Scientist: The target is a DUF4325 domain-containing protein from Actinomycetes: MTKVKRYAGSFAGDKDAAATLREEVLKPGLAKHRVVLLDFDGVELATQSFMHALLAQAVREDPASLEHIEFKNCNDDIQALIEIVVDYAQEDFAVEED

The starting antibody Fv, numbered sequentially along each chain, is: VH: QVQLVQSGAEVKKPGASVKVSCKAFGYPLKFVYIHWVRQAPGQGLEWVGWISMDDGETNYAQKFQGRVTMTRDTSISTAYMELSRLRSDDTAVYYCARKFKLIREIRIWGQGTMVTVSS VL: DIQMTQSPSSVSASVGDRVTIACRASESISDDLNWYQQRPGKAPQLLIYAANKLYSGVPSRFSGSGSGTDFTLTINSLQPEDFATYYCQQDYSYPYTFGGGTKLEIK

The two are predicted to dock like this:
Amino acid sequence: MTKVKRYAGSFAGDKDAAATLREEVLKPGLAKHRVVLLDFDGVELATQSFMHALLAQAVREDPASLEHIEFKNCNDDIQALIEIVVDYAQEDFAVEED
Amino acid sequence: QVQLVQSGAEVKKPGASVKVSCKAFGYPLKFVYIHWVRQAPGQGLEWVGWISMDDGETNYAQKFQGRVTMTRDTSISTAYMELSRLRSDDTAVYYCARKFKLIREIRIWGQGTMVTVSS
Amino acid sequence: DIQMTQSPSSVSASVGDRVTIACRASESISDDLNWYQQRPGKAPQLLIYAANKLYSGVPSRFSGSGSGTDFTLTINSLQPEDFATYYCQQDYSYPYTFGGGTKLEIK
């Protein structure tokens, strides 16, 4: 379980922090076929650019990776943002899946 | 605002089948599980199972294996639960509930569908 | 399967009272414990998730605590709208299981 606040603070808006979390935690965990647990405890707000930098590349590269990502302790605004980012990223992959 | 709207009440005889629908409004049902939970009159809540809306995978509680079938129609954002070989003790309110795949807790429930099984 | 045991099964209380409801899991479920409120004739509504996180729009008089196997829901200063049935539910593993419920009645 990885605490997102440690990387991004209570306001998760830094794309570089998101890229660090993606490259050091998310991608390595997914490559090992492990469930990556991202804990948003203490994170009050996030931007679309942060969430896009964190998630979009992994989802586009392999939509099945969604089965191995879990978000914990998200408020409703953060959940809604995750849903938007995931849906948008998957749209591009769905065109190629034949 | 995401909202789940279920089909109307059903009255069935023992041995029949019932199919309950659960339609999403306000947000498409793509990366979610639709859970089904039932509640017999005056009793607690009992998990029936779930269906994955994006690929149709299902997971049923052992008690319902062989009698329950969950399906979905993504074109109309609707999930279905069918229960066969009905018995009087299947009389219950059947709820659908929405769980986003990447977040553990269920946050949104349908209004419930009363299914009465009587001679 | 993880059994969830709630106590008490019912409680009679007055407006303004403090009520505590207990929930015990048959094995450790970390903090993967939710609390629901169900009013008569209505669907359950989420109150508390992840043992102690207040769901959006839920009044601050509700709070949750615990981890592992022992959990509590506390309602401070009961209001008339709080008289309902309360369920704990684990989402640690499938099958999801619920406590037997606690009916909160006006004294």
């Amino acid at each position: 379980m990885t605490k997102v606040k440690r990387y991004a603070g209570s306001f998760a808006g830094d794309k570089d922090a998101a890229a660090t979390l993606r490259e050091e935690v998310l991608k390595p965990g997914l490559a090992k076929h492990r469930v990556v647990l991202l804990d948003f405890d203490g994170v009050e707000l996030a931007t679309q650019s942060f969430m896009h930098a964190l998630l979009a590349q992994a989802v586009r590269e392999d939509p099945a990776s969604l089965e191995h990502i879990e978000f914990k302790n998200c408020n409703d605004d953060i959940q809604a943002l995750i849903e938007i980012v995931v849906d948008y990223a998957q749209e591009d992959f769905a065109v190629e899946e034949d | 605002q995401v909202q789940l709207v279920q089909s109307g009440a059903e009255v069935k005889k023992p041995g029949a089948s019932v199919k309950v629908s659960c339609k999403a409004f306000g947000y498409p049902l793509k990366f979610v599980y639709i859970h089904w939970v039932r509640q017999a009159p005056g009793q607690g809540l009992e998990w029936v199972g779930w269906i994955s809306m994006d690929d149709g995978e299902t997971n049923y509680a052992q008690k319902f294996q062989g009698r329950v079938t969950m399906t979905r129609d993504t074109s109309i954002s609707t999930a279905y639960m069918e229960l066969s070989r009905l018995r009087s003790d299947d009389t219950a309110v059947y709820y659908c509930a929405r769980k986003f795949k990447l977040i553990r807790e269920i946050r949104i429930w349908g209004q419930g569908t009363m299914v009465t099984v009587s001679s | 399967d993880i059994q969830m045991t709630q106590s008490p099964s019912s409680v009679s209380a007055s407006v303004g009272d403090r009520v505590t409801i207990a929930c015990r899991a048959s094995e450790s479920i970390s903090d993967d414990l939710n609390w629901y409120q169900q009013r008569p004739g209505k669907a359950p509504q989420l109150l508390i998730y992840a043992a102690n996180k207040l769901y959006s729009g839920v009044p601050s008089r509700f709070s949750g605590s615990g981890s592992g196997t022992d959990f509590t829901l506390t309602i401070n200063s009961l209001q008339p709208e709080d008289f309902a049935t309360y369920y704990c539910q684990q989402d640690y593993s499938y099958p999801y299981t619920f406590g037997g419920g606690t009916k909160l009645e006006i004294k």

Every structure and binding effect here is computed rather than measured.

What happens with heavy I103S, in CDR-H3?

Colleague: That mutant is expected to be a much weaker binder than the start, which remains the incumbent. Heavy Ile103 rests against the target's Cys74 and Gln79, whereas with serine the antibody cannot be placed reliably. A small polar side chain probably cannot replace isoleucine's hydrophobic bulk.

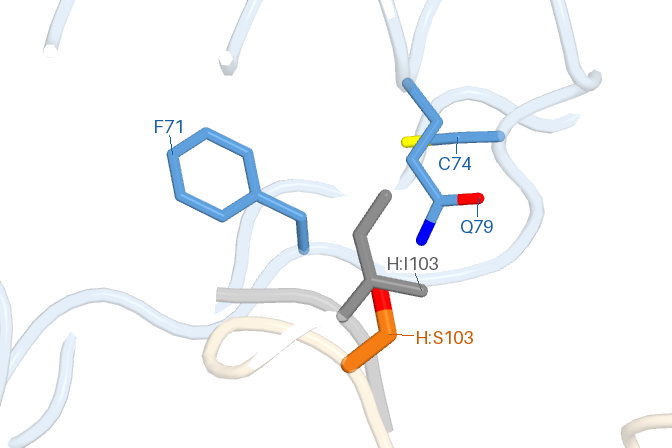
Heavy I103S, with the old side chain gray, the new one orange, and target Phe71, Cys74 and Gln79 blue. In every panel, a dashed line is a polar contact in that particular model; the text follows the consensus of the predictions, so the two can differ.

Scientist: How about heavy F31K, in CDR-H1?

Colleague: It is expected to be a stronger binder and becomes the incumbent. The phenylalanine lies against target Leu66, Val86 and Gln90. Lysine keeps the Leu66 contact and hydrogen-bonds to Gln90, so a carbon chain with a polar tip may suit this mixed surface. Elsewhere, heavy Lys30 gains a salt bridge to target Glu91, while heavy Arg104 loses its packing against target Glu70.

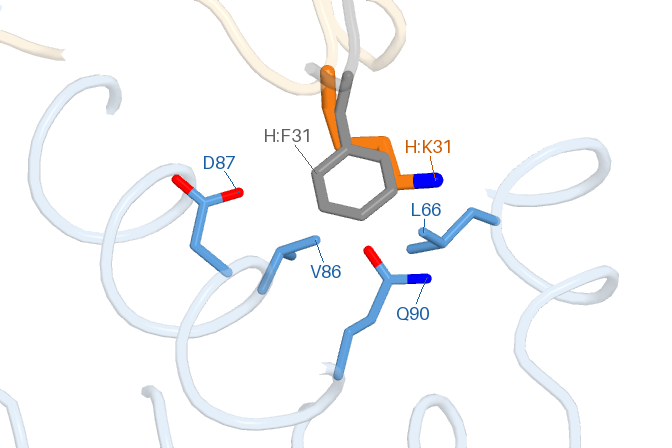
Heavy F31K beside target Leu66, Val86, Asp87 and Gln90.

Scientist: And heavy V32K, next door?

Colleague: Here a much weaker binder is expected. Heavy Val32 only grazes target Glu83, yet lysine leaves no dependable binding arrangement. The contacts don't explain this, though valine may help support the loop. A nearby acid is no guarantee that a positive charge will fit.

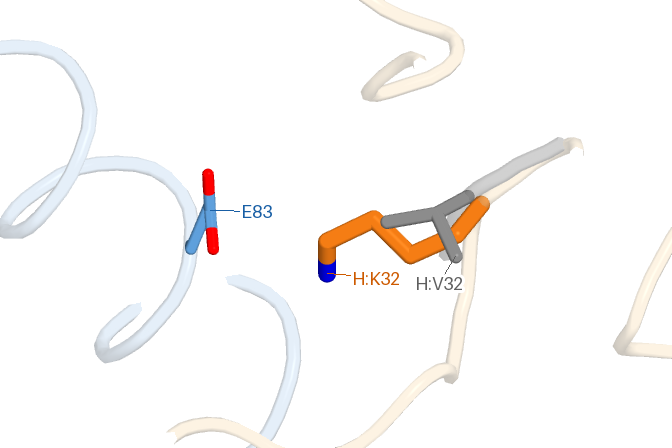
Heavy V32K near target Glu83.

Scientist: What does heavy R98Y do, at the base of CDR-H3?

Colleague: It is expected to make a far weaker binder than the incumbent. Heavy Arg98 forms a salt bridge with target Glu83, and the tyrosine mutant yields no trustworthy complex. Tyrosine can donate a hydrogen bond but has no positive charge, which is probably what matters opposite this carboxylate.

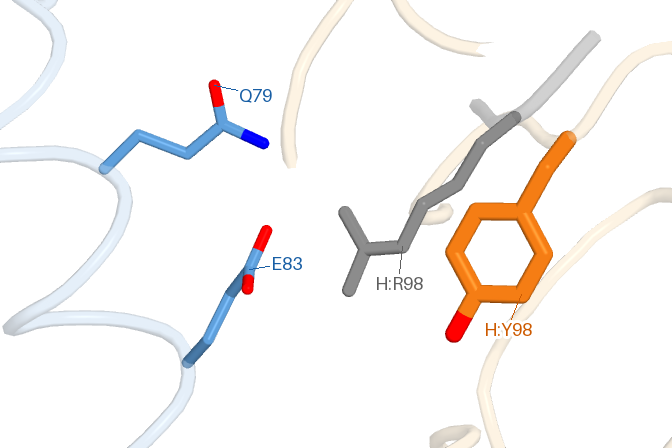
Heavy R98Y with target Gln79 and Glu83.

Scientist: In the same loop, what about heavy F100L?

Colleague: The expectation is a much weaker binder. The ring of heavy Phe100 sits against Gln79, Ile82 and Glu83 on a target helix, and with leucine the antibody's placement becomes uncertain. Both side chains are hydrophobic, so the ring's size and flat shape seem to count too.

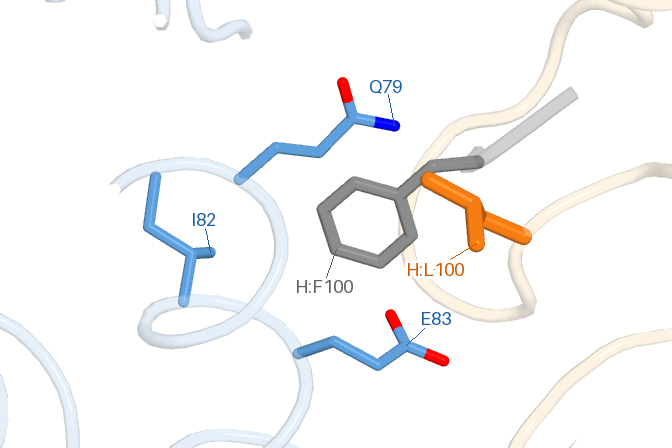
Heavy F100L beside target Gln79, Ile82 and Glu83.

Scientist: How does light Y55R, in CDR-L2, compare?

Colleague: This mutant is expected to be a much stronger binder, and it becomes the incumbent, carrying heavy Lys31 along. Light Tyr55 touches target Asp76 and hydrogen-bonds to it. Arginine stays against that aspartate and forms a salt bridge, while light Tyr49 gains packing against target Cys74. Replacing a neutral partner with a complementary charge is the likely benefit.

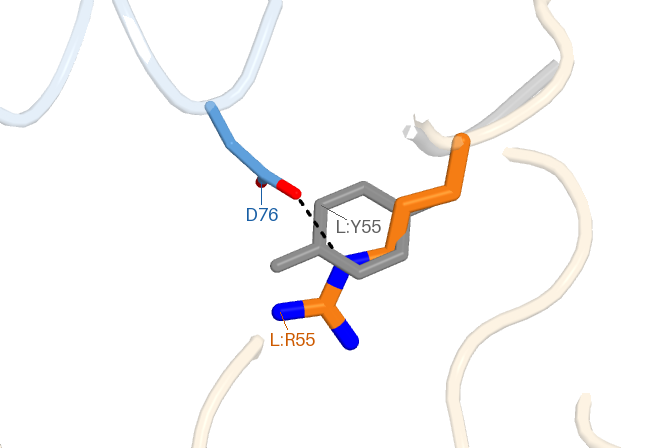
Light Y55R at target Asp76, with the old binder laid onto the new pose.

Scientist: Back in CDR-H1, what comes of heavy K30R?

Colleague: It is expected to be about as strong a binder, so the incumbent keeps lysine. In the incumbent's current structure, heavy Lys30 only brushes target Glu91. Arginine lies against target Asp87 and forms salt bridges with both acids. These bring no clear gain, perhaps because pairing the charges only just repays the cost of removing their water.

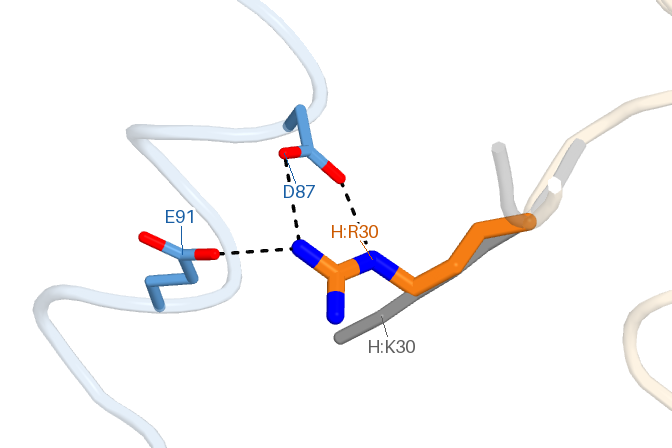
Heavy K30R with target Asp87 and Glu91.

Scientist: And the reverse swap in CDR-H3, heavy R107K?

Colleague: A far weaker binder is expected. Heavy Arg107 hydrogen-bonds to the target's Cys74 backbone and Gln79, and forms a salt bridge with Asp76. Lysine keeps all of that and even packs against Gln79, so its own contacts don't explain the drop. However, the framework residue light Tyr49 loses both its packing and its backbone hydrogen bond with target Cys74. Arginine's broad guanidinium group may help organize this shared patch.

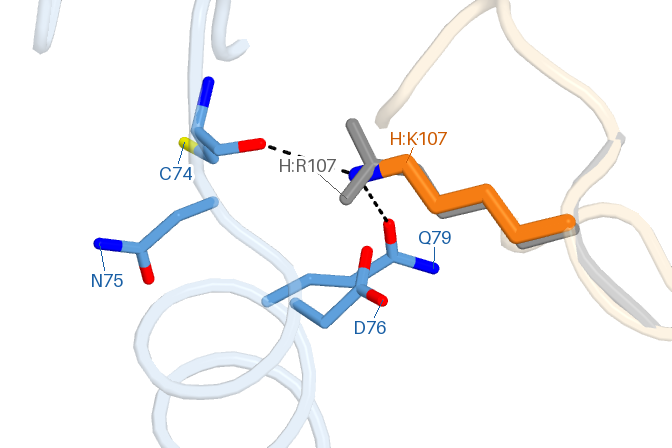
Heavy R107K among target Cys74, Asn75, Asp76 and Gln79.

Scientist: What is the prediction for heavy F100K?

Colleague: It is expected to be a much weaker binder. The change removes the ring that covers target Gln79, Ile82 and Glu83, and no reliable complex emerges. Lysine could in principle pair with Glu83, but like leucine it lacks the flat face this helix seems to favor.

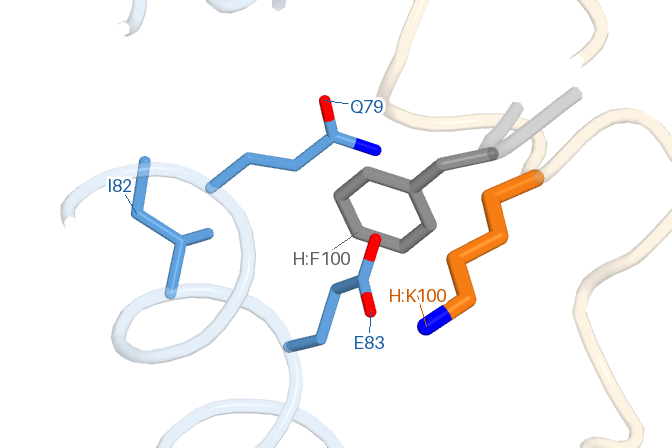
Heavy F100K next to target Gln79, Ile82 and Glu83.

Scientist: Further along CDR-H3, how does heavy R104W fare?

Colleague: That change is also expected to give a far weaker binder. Heavy Arg104 makes a salt bridge with Glu70 on a target strand, and with tryptophan the binding geometry is unresolved. The lost charge, the rigid bulk of the indole, or both could be responsible.

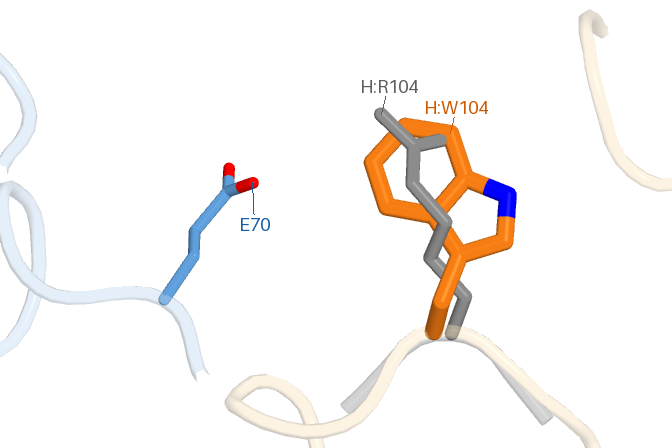
Heavy R104W opposite target Glu70.

Scientist: Returning to CDR-H1, what about heavy K31Y?

Colleague: A stronger binder is expected, and this becomes the incumbent, with light Arg55 retained. By now heavy Lys31 contacts only target Leu66. Tyrosine spreads over Leu66, Val86 and Gln90, and heavy Tyr27 gains a hydrogen bond to target Asp87. The original phenylalanine covers the same residues, so packing is unlikely to be the whole reason. Tyrosine's polar hydroxyl may help.

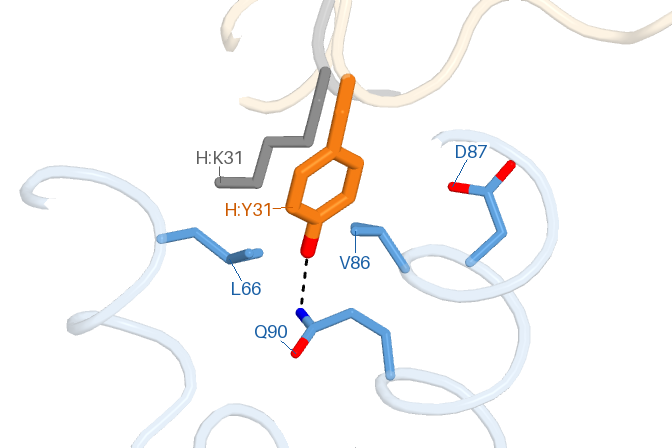
Heavy K31Y beside target Leu66, Val86, Asp87 and Gln90.

Scientist: What follows from heavy R98S, in CDR-H3?

Colleague: The mutant is expected to be a much weaker binder. The salt bridge to target Glu83 disappears, and serine makes no lasting contact. Heavy Tyr27 and Lys30 lose interactions with target Asp87, and Lys30 loses its bridge to Glu91, which this incumbent has. Light Ser56 gains contact with target Asp76, but heavy Asp55 approaches the like-charged target Glu67. With both serine and tyrosine faring poorly, arginine's charge and reach look important.

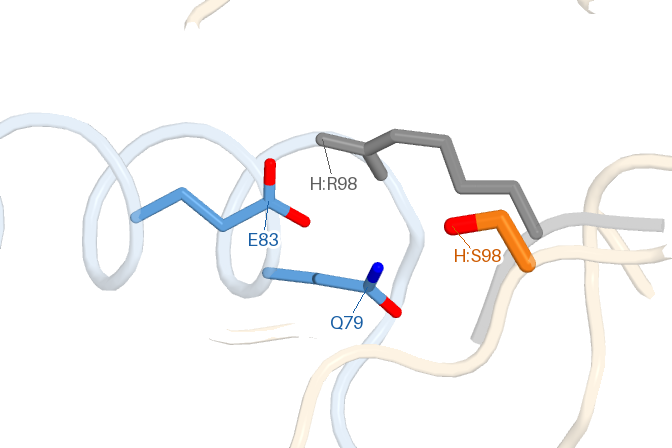
Heavy R98S near target Gln79 and Glu83.

Scientist: And heavy Y31Q, in CDR-H1?

Colleague: It is expected to be a comparable binder, so tyrosine stays. Glutamine keeps contact with target Leu66 but gives up Val86 and Gln90. Heavy Pro28 settles against target Asp87, while heavy Tyr27 loses its hydrogen bond there and heavy Lys30 lets go of Asp87 and Glu91. Those contacts therefore seem dispensable. Lysine, tyrosine and glutamine all combine Leu66 contact with a polar end, which may be what this position prefers.

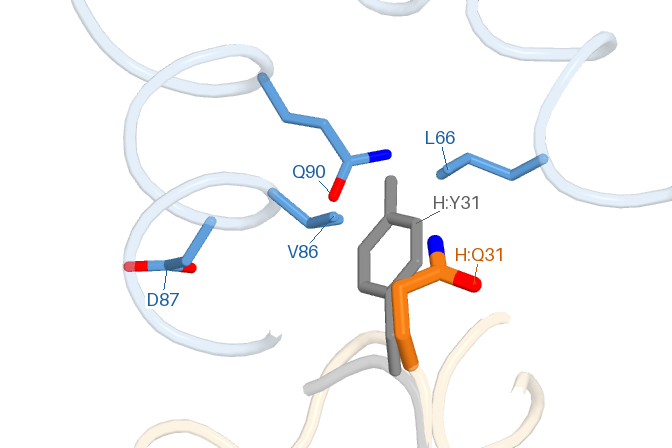
Heavy Y31Q with target Leu66, Val86, Asp87 and Gln90.

Scientist: What does light S56G do, in CDR-L2?

Colleague: Expected binding strength is essentially unchanged, and the incumbent stands. Light Ser56 has only a glancing contact with target Asp76, and glycine has none that persists. Unlike its neighbor, light Arg55, this side chain appears to contribute little.

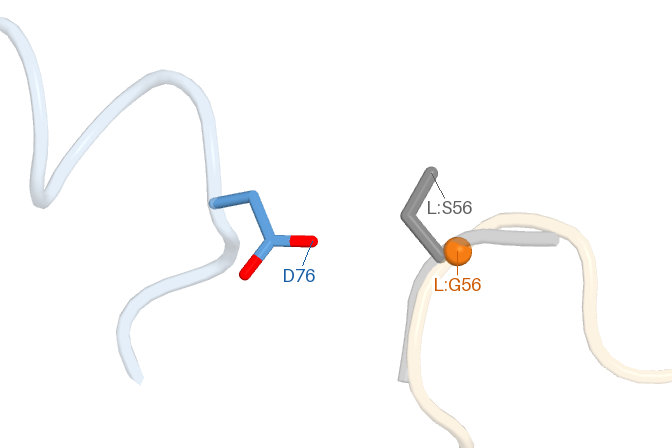
Light S56G near target Asp76.

Scientist: How about heavy F100W, in CDR-H3?

Colleague: It is expected to be a far weaker binder. Tryptophan keeps phenylalanine's contacts with target Ile82 and Glu83 and reaches Phe71 and Val86, but loses Gln79. The larger ring may sit less comfortably despite its wider reach. Together with leucine and lysine, this suggests a site closely matched to phenylalanine.

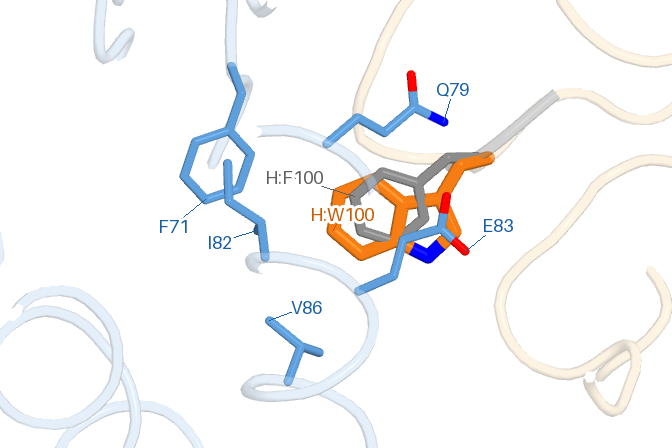
Heavy F100W among target Phe71, Gln79, Ile82, Glu83 and Val86.

Scientist: And heavy L102F, in the same loop?

Colleague: A weaker binder is expected, so leucine stays. Both residues touch target Leu66 and Phe71 and make a backbone-to-backbone hydrogen bond with Phe71. Phenylalanine also reaches target Glu67, which gains a salt bridge from heavy Lys101, and light Lys53 gains packing against target Asp41. Heavy Tyr27, Pro28 and Lys30 shift their contacts as they do with Y31Q, where there is no clear cost. The contacts thus leave the decline unexplained, though the ring may be too bulky beside the target strand.

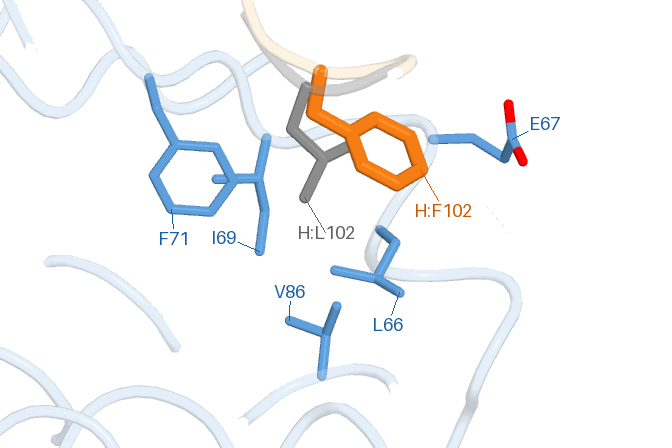
Heavy L102F with target Leu66, Glu67, Ile69, Phe71 and Val86.

Scientist: Which design ranks highest overall?

Colleague: The one carrying heavy F31Y and light Y55R relative to the start. It is expected to be a much stronger binder than the starting antibody, and its interface is predicted with confidence. Its sequence is: VH: QVQLVQSGAEVKKPGASVKVSCKAFGYPLKYVYIHWVRQAPGQGLEWVGWISMDDGETNYAQKFQGRVTMTRDTSISTAYMELSRLRSDDTAVYYCARKFKLIREIRIWGQGTMVTVSS VL: DIQMTQSPSSVSASVGDRVTIACRASESISDDLNWYQQRPGKAPQLLIYAANKLRSGVPSRFSGSGSGTDFTLTINSLQPEDFATYYCQQDYSYPYTFGGGTKLEIK

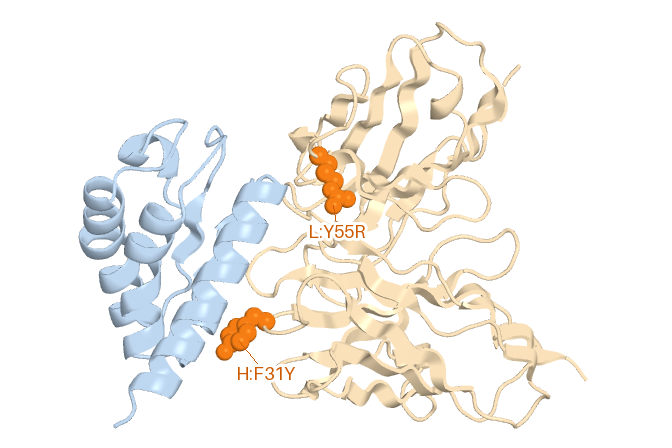
The whole final complex, with the target pale blue, the binder pale orange, and heavy Tyr31 and light Arg55 as orange spheres.

Scientist: So what does this target want from a binder?

Colleague: The predictions favor a closely fitted hydrophobic center in CDR-H3. Heavy Phe100 lies on the target helix at Gln79, Ile82 and Glu83, heavy Leu102 meets Leu66 and pairs with the Phe71 backbone, and heavy Ile103 covers Phe71, Cys74 and Gln79.

Around that center they favor complementary charges: heavy Arg98 facing target Glu83, heavy Arg104 facing Glu70, and heavy Arg107 and light Arg55 sharing Asp76. Light Asp31 and Asp32 pair with target Lys72, light Lys53 pairs with Asp41, and light Tyr49 rests on Asn73 and Cys74, though no mutant tests these directly. Heavy position 31 does best with tyrosine or glutamine, while heavy 30 accepts arginine and light 56 accepts glycine.

They argue against neutral replacements at heavy 98 or 104, lysine at heavy 32 or 107, serine at heavy 103, phenylalanine at heavy 102, and trading heavy Phe100 for something smaller, larger or charged. Extra contacts alone are a poor guide, since predicted binding seems to depend more on matching shape and charge at each position.